The target is a Tat pathway signal sequence domain protein from Pararhodobacter, possibly a single domain of it.

Target sequence: MTLLSRCLTLALILAASPATAGPIRLELNALQPQDDACQIVFVAQNDSGADLDRLVLEAVLFDTAGQVAALTLFDLQNLPAARMRVRSFRMAGLACDRIARLLVNGIDSCAPEGPACAAPLALETRVPVEMLQ

Starting minibinder sequence: NFPFGFSLLTAEELQELAAAVRENGAPETERRVRREIERYAREHGDEQLARLAYRLLERVMRRLQQ

This is the structural model for those sequences.
Amino acid sequence: MTLLSRCLTLALILAASPATAGPIRLELNALQPQDDACQIVFVAQNDSGADLDRLVLEAVLFDTAGQVAALTLFDLQNLPAARMRVRSFRMAGLACDRIARLLVNGIDSCAPEGPACAAPLALETRVPVEMLQ
Amino acid sequence: NFPFGFSLLTAEELQELAAAVRENGAPETERRVRREIERYAREHGDEQLARLAYRLLERVMRRLQQ
Repeated sequence: MTLLSRCLTLALILAASPATAGPIRLELNALQPQDDACQIVFVAQNDSGADLDRLVLEAVLFDTAGQVAALTLFDLQNLPAARMRVRSFRMAGLACDRIARLLVNGIDSCAPEGPACAAPLALETRVPVEMLQ
Repeated sequence: NFPFGFSLLTAEELQELAAAVRENGAPETERRVRREIERYAREHGDEQLARLAYRLLERVMRRLQQ
């Protein structure tokens, strides 16, 4: 066994990458029309490696003219690590076809404090509504 | 007198709150809206809705005073 072969074996063992905590993923999954209201369906997945006991987002909804249409809080509740949760919210007085953009304007509450709460969300959408933070 | 939709405030409801603050001042406006939230929560037995509505009101009132 050559000295070079032992060095390569040690390099392979030491090349193990540290686990990197993933983000909290928030997907705008659907808009469901309800008369003069809209039910917004989110799919949240906590890939951070730590349970979240509470996540509440402050959000601004913009209309198709680019004007602020509403301000709301999205209480996503608890988000267990490596689990997917569906959270729905009724936008009373705001029809689905009026919503063009959703801005996560800030974090109202996030517990427990830590890297998961400090990191940006991974935002996704399956509908023609732009998501921003 | 005050906007409905305690979990969400439309742009129209925000304008109504701003007008009420101009006319009656922020402390009086906030007290009136808190009483409406409390009444609604009692009628419907929904304390979680009330807590969220108070949080939303607090954030809005802070913004209207900036």

All structures and effects here come from comparing predicted interfaces, and none is measured.

Problem. What is the predicted consequence for binding of changing the binder's arginine 55 to lysine, leucine 56 to glutamate and valine 60 to threonine?

Solution. Predicted binding becomes much weaker, so the starting design remains the running best. In its third helix, Arg55 forms a salt bridge with target Asp108, Leu56 rests on target Leu71, Thr72 and Leu73, and Val60 grazes Leu71. The variant has no reliable pose. Burying a charge among leucines is a plausible cost, though the changes are not tested separately.

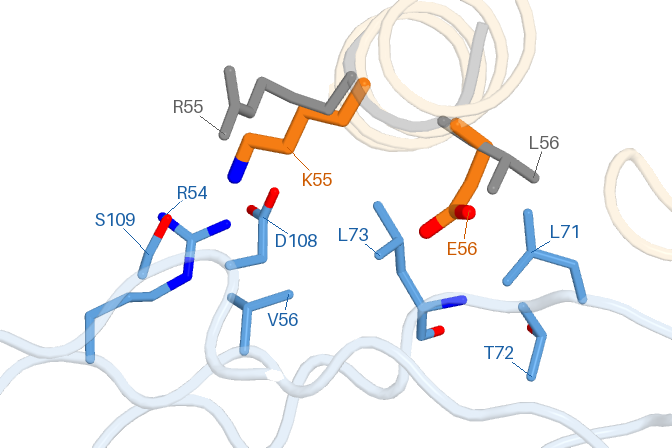
Leucine 56 to glutamate and arginine 55 to lysine, overlaid on the earlier pose near target Leu73 and Asp108, with old side chains gray, new ones orange and target residues blue. The close-ups each come from a single predicted structure, whose polar contacts are dashed; only those that persist from model to model count as bonds in the text.

Problem. Is the leucine 9 to aspartate variant expected to bind less or more avidly than the running best?

Solution. Far less avidly, by prediction. Binder Leu9, in the loop before the first helix, makes a backbone hydrogen bond with Leu71 in a target strand. Aspartate could make the same bond, yet the variant cannot be placed with confidence. Perhaps a small charged side chain poorly supports this loop's shape.

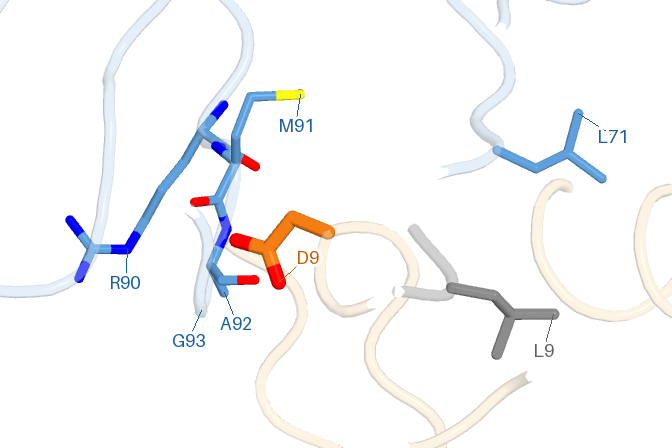
Leucine 9 to aspartate, overlaid on the earlier pose near target Leu71 and Met91.

Problem. State whether threonine 10 to isoleucine is predicted to be favourable or unfavourable for binding.

Solution. Unfavourable in the model. Thr10, in the same binder loop, only brushes target Ala69, Ala70, Ala92 and Gly93, and with isoleucine the pose is uncertain. Such faint contacts do not explain the loss, although threonine's hydroxyl can stabilise the start of a helix.

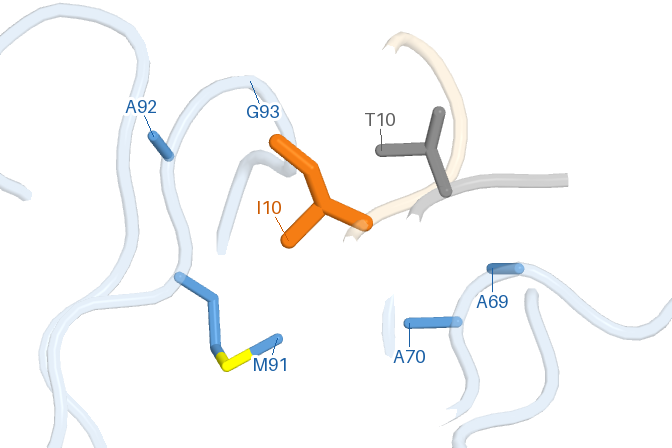
Threonine 10 to isoleucine, beside target Ala69, Ala70, Ala92 and Gly93.

Problem. Imagine a binder differing from the running best only by leucine 52 to isoleucine, arginine 55 to glutamine and arginine 59 to glutamine. How would its predicted affinity compare?

Solution. Predicted affinity is much lower. On the third helix, Leu52 lies against target Leu73, both arginines pair with target Asp108, and Arg59 also pairs with target Glu58. No dependable pose emerges. Neutral glutamines cannot form those salt bridges, which probably contributes.

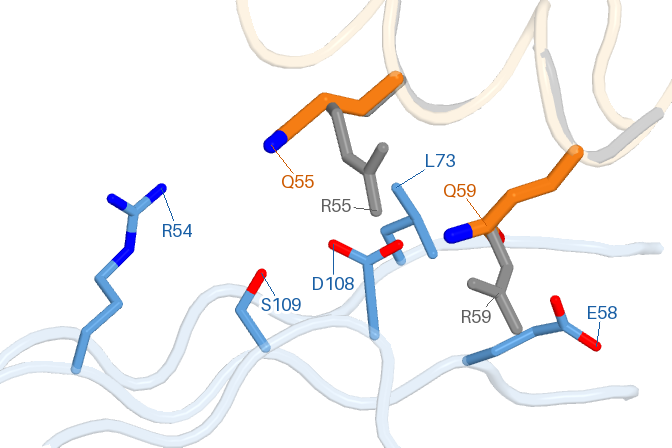
Arginines 55 and 59 to glutamine, overlaid on the earlier pose near target Glu58 and Asp108.

Problem. What do serine 7 to glutamate, leucine 9 to glutamine and leucine 14 to methionine together do to predicted binding?

Solution. Predicted binding becomes weaker. Binder Ser7 and Leu9 tie the loop to target Thr72 and Leu71 by hydrogen bonds involving backbone, while Leu14, in the first helix, has no lasting target contact. The variant's placement is unclear, and no single change can be blamed.

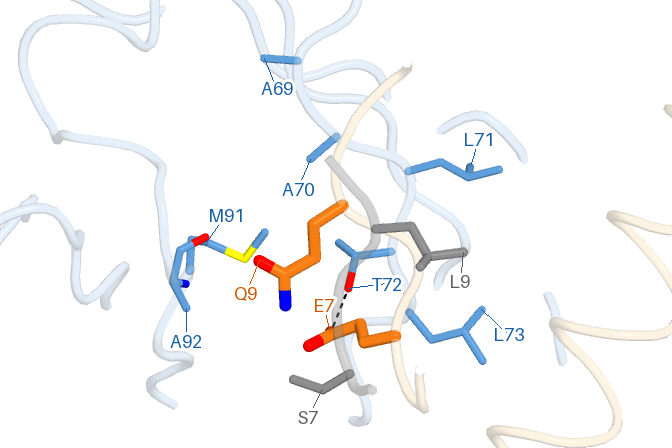
Leucine 9 to glutamine and serine 7 to glutamate, near target Leu71 and Thr72.

Problem. Would a variant with alanine 11 to leucine, leucine 14 to threonine and leucine 56 to isoleucine be expected to bind less or more avidly than the running best?

Solution. Much less avidly in the model, with no trustworthy pose. Ala11, early in the binder's first helix, sits against target Ala69 and shares a backbone hydrogen bond with it. Leucine might crowd that approach, while isoleucine's earlier branch might spoil the fit of position 56 on target Leu71 to Leu73.

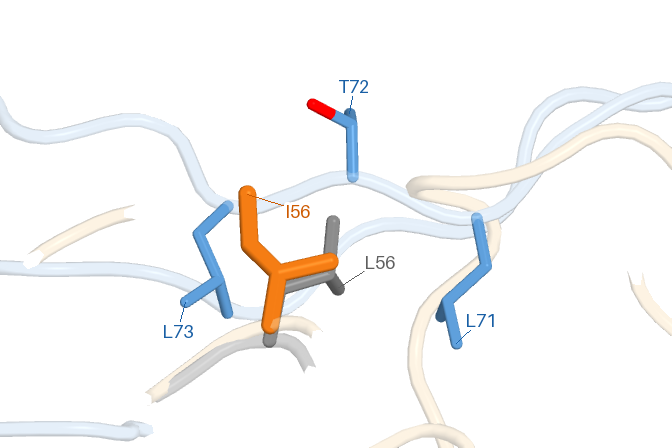
Leucine 56 to isoleucine, overlaid on the earlier pose near target Leu71, Thr72 and Leu73.

Problem. State whether leucine 8 to methionine, leucine 9 to lysine and leucine 14 to proline are together predicted to favour binding.

Solution. They are predicted to be strongly unfavourable. Leu8, in the binder's loop, nestles against target Ala70, Thr72 and Met91, next to the backbone bond made by Leu9. The model cannot settle on a pose. Proline may disrupt the first helix, and the charge at position 9 may also hurt.

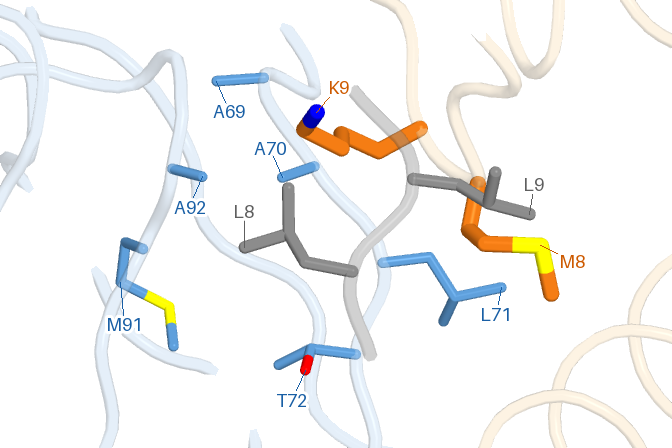
Leucine 8 to methionine and leucine 9 to lysine, overlaid on the earlier pose near target Ala70, Leu71 and Met91.

Problem. Suppose the running best receives leucine 9 to valine, leucine 52 to tyrosine and leucine 56 to threonine. How would its predicted affinity compare?

Solution. Predicted affinity is lower. Binder Leu52 and Leu56 both cover target Leu73, and Leu9 bonds to the same strand. The new pose is doubtful, but a bulkier tyrosine and a shorter, polar threonine could match this nonpolar surface less well.

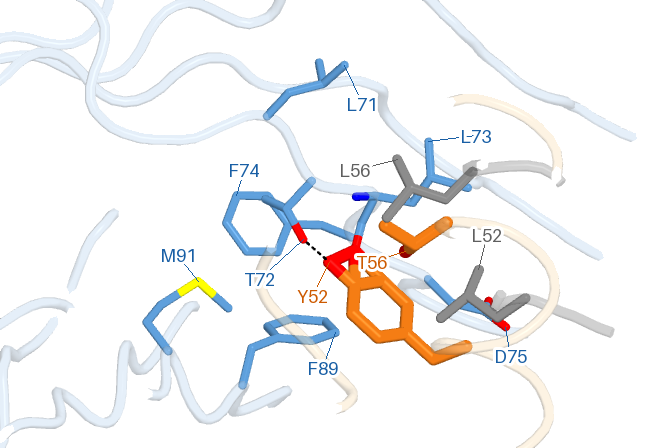
Leucine 52 to tyrosine and leucine 56 to threonine, near target Leu71, Leu73 and Asp75.

Problem. What consequence is predicted for serine 7 to histidine, alanine 11 to tryptophan and leucine 56 to isoleucine?

Solution. Modelled binding becomes weaker, and the pose is unresolved. Small Ser7 and Ala11 bring the binder close to target Thr72 and Ala69, so large rings may obstruct it. Altered packing at binder position 56 is another possible cause.

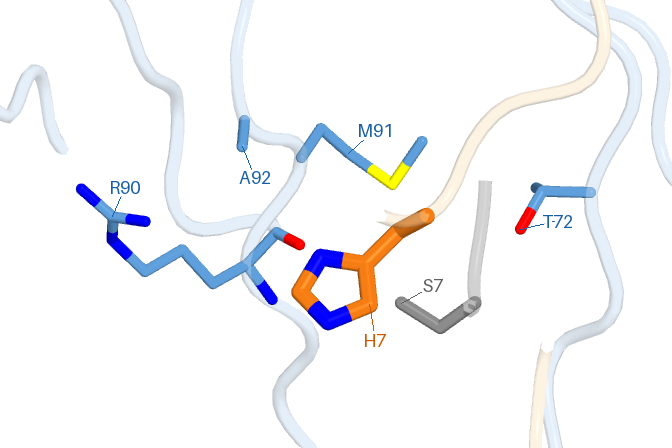
Serine 7 to histidine, near target Thr72, Arg90 and Met91.

Problem. Should the alanine 11 to glutamate variant bind less or more avidly than the running best, according to prediction?

Solution. Less avidly, the prediction says. Binder Ala11 offers target Ala69 close packing and a backbone bond, whereas glutamate yields no credible pose. This isolated change suggests that the spot prefers a small, uncharged side chain.

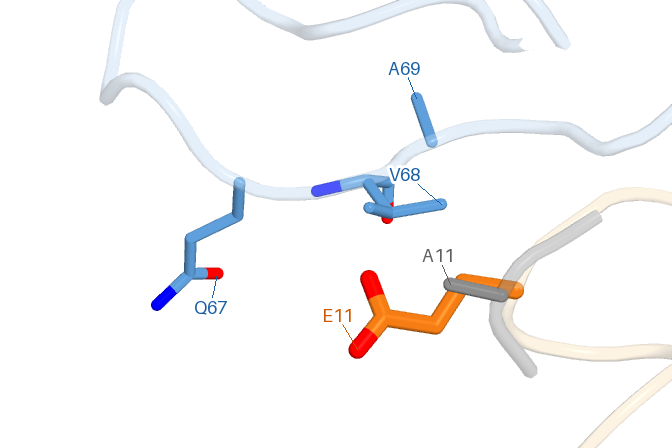
Alanine 11 to glutamate, beside target Gln67, Val68 and Ala69.

Problem. State whether serine 7 to glutamate, arginine 55 to lysine and valine 60 to serine are predicted to be favourable or unfavourable together.

Solution. Strongly unfavourable in the model. The original residues meet target Thr72, Asp108 and, faintly, Leu71, respectively, and the variant's position is uncertain. Lysine keeps the charge but may not reach Asp108 as arginine does, though either other change could be responsible.

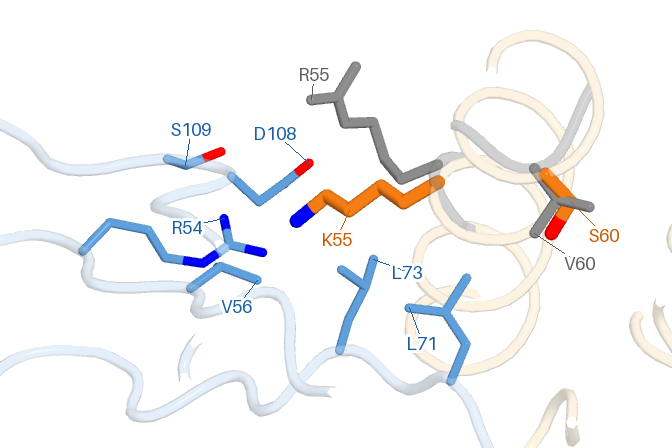
Arginine 55 to lysine and valine 60 to serine, overlaid on the earlier pose near target Leu71 and Asp108.

Problem. Picture the running best with serine 7 to proline, alanine 11 to aspartate and leucine 56 to alanine. How would its predicted affinity compare?

Solution. Predicted affinity is far lower, without a reliable pose. Proline constrains the backbone near target Thr72, aspartate adds charge where the binder meets target Ala69, and alanine removes most of the side chain covering target Leu71 to Leu73. Any of these could matter.

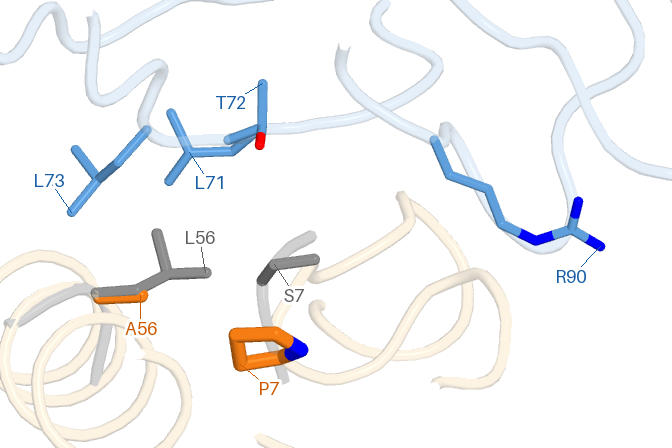
Leucine 56 to alanine and serine 7 to proline, overlaid on the earlier pose near target Leu71, Thr72 and Leu73.

Problem. How do alanine 11 to leucine, leucine 52 to tyrosine and arginine 63 to histidine affect predicted binding?

Solution. Predicted binding becomes weaker, and the placement is ambiguous. Arg63, late in the binder's third helix, forms a salt bridge with target Glu58 that mostly neutral histidine is unlikely to keep. The larger residues facing target Ala69 and Leu73 are equally plausible causes.

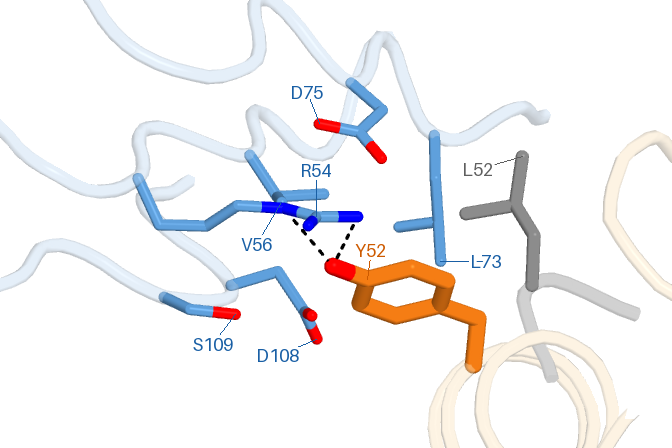
Leucine 52 to tyrosine, near target Val56, Leu73 and Asp75.

Problem. Is a variant with threonine 10 to methionine, leucine 52 to isoleucine and leucine 56 to arginine expected to bind less or more avidly than the running best?

Solution. Far less avidly, by prediction, and no convincing pose appears. Binder Thr10 contributes only light contacts, but both leucines lean on target Leu73. Arginine would bring charge to that nonpolar patch, a likely though unisolated penalty.

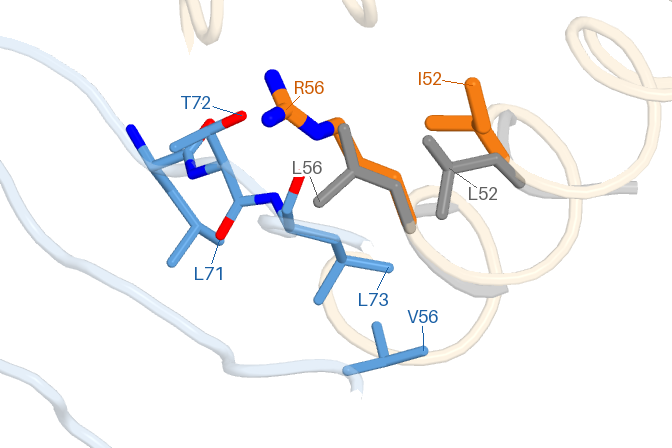
Leucine 52 to isoleucine and leucine 56 to arginine, overlaid on the earlier pose near target Val56, Leu71 and Leu73.

Problem. State whether arginine 59 to lysine is predicted to be favourable or unfavourable for binding.

Solution. Strongly favourable in the model, and this variant becomes the running best. Like arginine, binder Lys59 lies against target Glu58 and Asp108 and forms salt bridges with both. It also packs against target Leu73, as binder Arg55 now does. The slimmer lysine seems to fit the nonpolar surface better while still satisfying the acids.

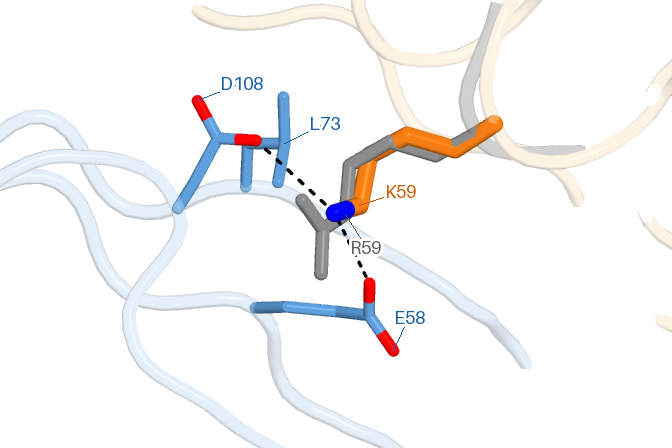
Arginine 59 to lysine, among target Glu58, Leu73 and Asp108.

Problem. Imagine the running best altered only by glycine 5 to serine, leucine 8 to histidine and leucine 9 to phenylalanine. How would its predicted affinity compare?

Solution. Predicted affinity is higher, and all three loop changes join Lys59 in the running best. Binder His8 retains contact with target Thr72 and Met91, trades Ala70 for Ala92, and hydrogen-bonds to the Ala92 backbone, which leucine's side chain cannot do. Phe9 keeps the backbone bond to target Leu71, and Ser5, like glycine, makes no lasting contact.

Elsewhere, binder Leu52 and Leu56 gain packing on target Val56 and Thr72, respectively, while Arg55 leaves Leu73. The histidine bond is an attractive explanation, but the credit cannot be divided.

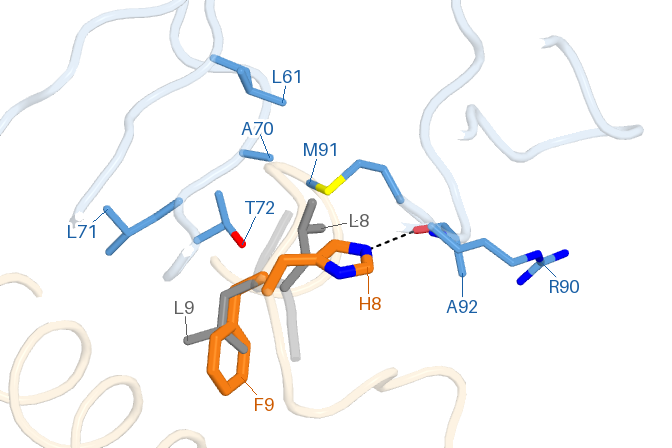
Leucine 8 to histidine and leucine 9 to phenylalanine, near target Leu71, Thr72, Met91 and Ala92.

Problem. What is the predicted consequence of serine 5 to aspartate, arginine 55 to glutamate and lysine 59 to glutamine?

Solution. Predicted binding becomes much weaker, so the running best stands. Binder Arg55 had held target Asp108 through packing, a salt bridge and a hydrogen bond to its backbone. Glu55 pairs with target Arg54 instead, but puts negative charge near Asp108. Gln59 keeps only a hydrogen bond to Asp108, giving up lysine's salt bridges and packing. Binder Asp5 skims target Ala92, and Leu52 loses target Val56. The charge mismatch probably dominates.

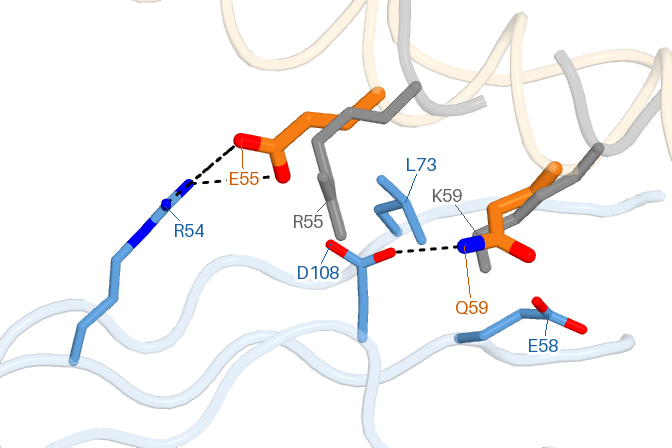
Lysine 59 to glutamine and arginine 55 to glutamate, among target Arg54, Glu58, Leu73 and Asp108.

Problem. Would a variant with phenylalanine 9 to tyrosine, valine 60 to alanine and arginine 63 to tyrosine be expected to bind less or more avidly than the running best?

Solution. More avidly, by prediction, and all three changes are kept. Binder Tyr9 preserves the backbone bond with target Leu71, which Ala60 grazes just as valine did. Tyr63 gives up the salt bridge to target Glu58 and only brushes target Val68. These contacts do not explain the gain, but they suggest that this bridge is dispensable.

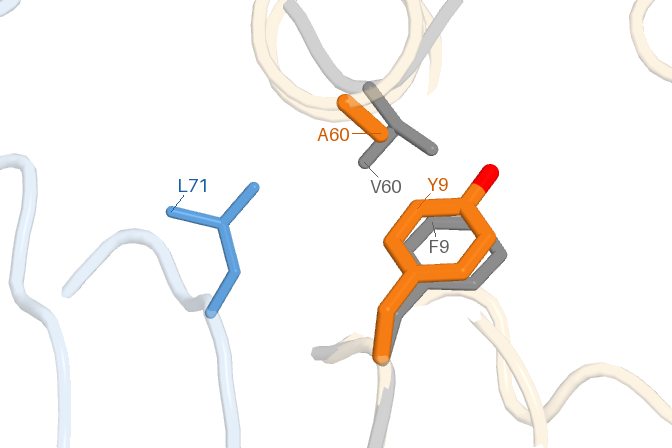
Phenylalanine 9 to tyrosine and valine 60 to alanine, beside target Leu71.

That variant is the best overall, with a confidently modelled interface and far stronger predicted binding than the start. It carries Ser5, His8, Tyr9, Lys59, Ala60 and Tyr63.

Final sequence: NFPFSFSHYTAEELQELAAAVRENGAPETERRVRREIERYAREHGDEQLARLAYRLLEKAMRYLQQ

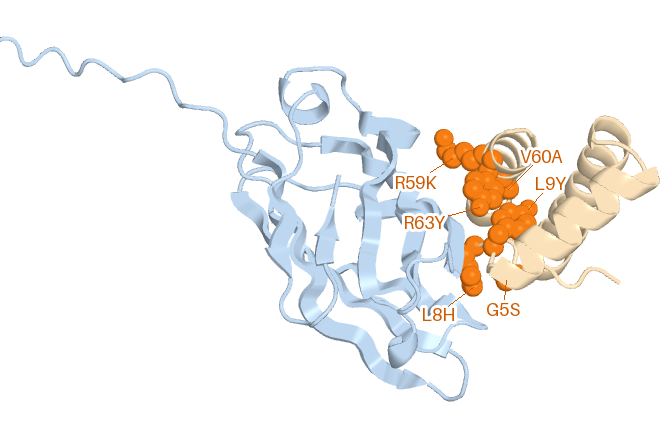
The whole final complex, with the target pale blue, the binder pale orange and side chains that differ from the start as orange spheres.

The predictions favour a binder that holds the target strand from Ala69 to Leu73 with both a loop and a helix. Binder positions 7, 9 and 11 supply hydrogen bonds involving backbone. The preferred side chains are serine at 7, histidine at 8 reaching target Ala92, an aromatic residue at 9, threonine at 10 against target Gly93, and alanine at 11.

On the third helix, the models favour leucine at 52 against target Val56 and Asp75, with binder Gln48 hydrogen-bonding to Asp75, and leucine at 56 over target Leu71 to Leu73. Target Glu58 and Asp108 call for positive charge, from arginine at 55 and especially lysine at 59, the only change predicted to help on its own.

The predictions argue against aspartate at binder position 9, isoleucine at 10 and glutamate at 11, each tested alone. Less directly, from combined changes, they discourage bulk at 7 or 11, replacing the leucines at 52 and 56, and neutralising or reversing the charges at 55 and 59.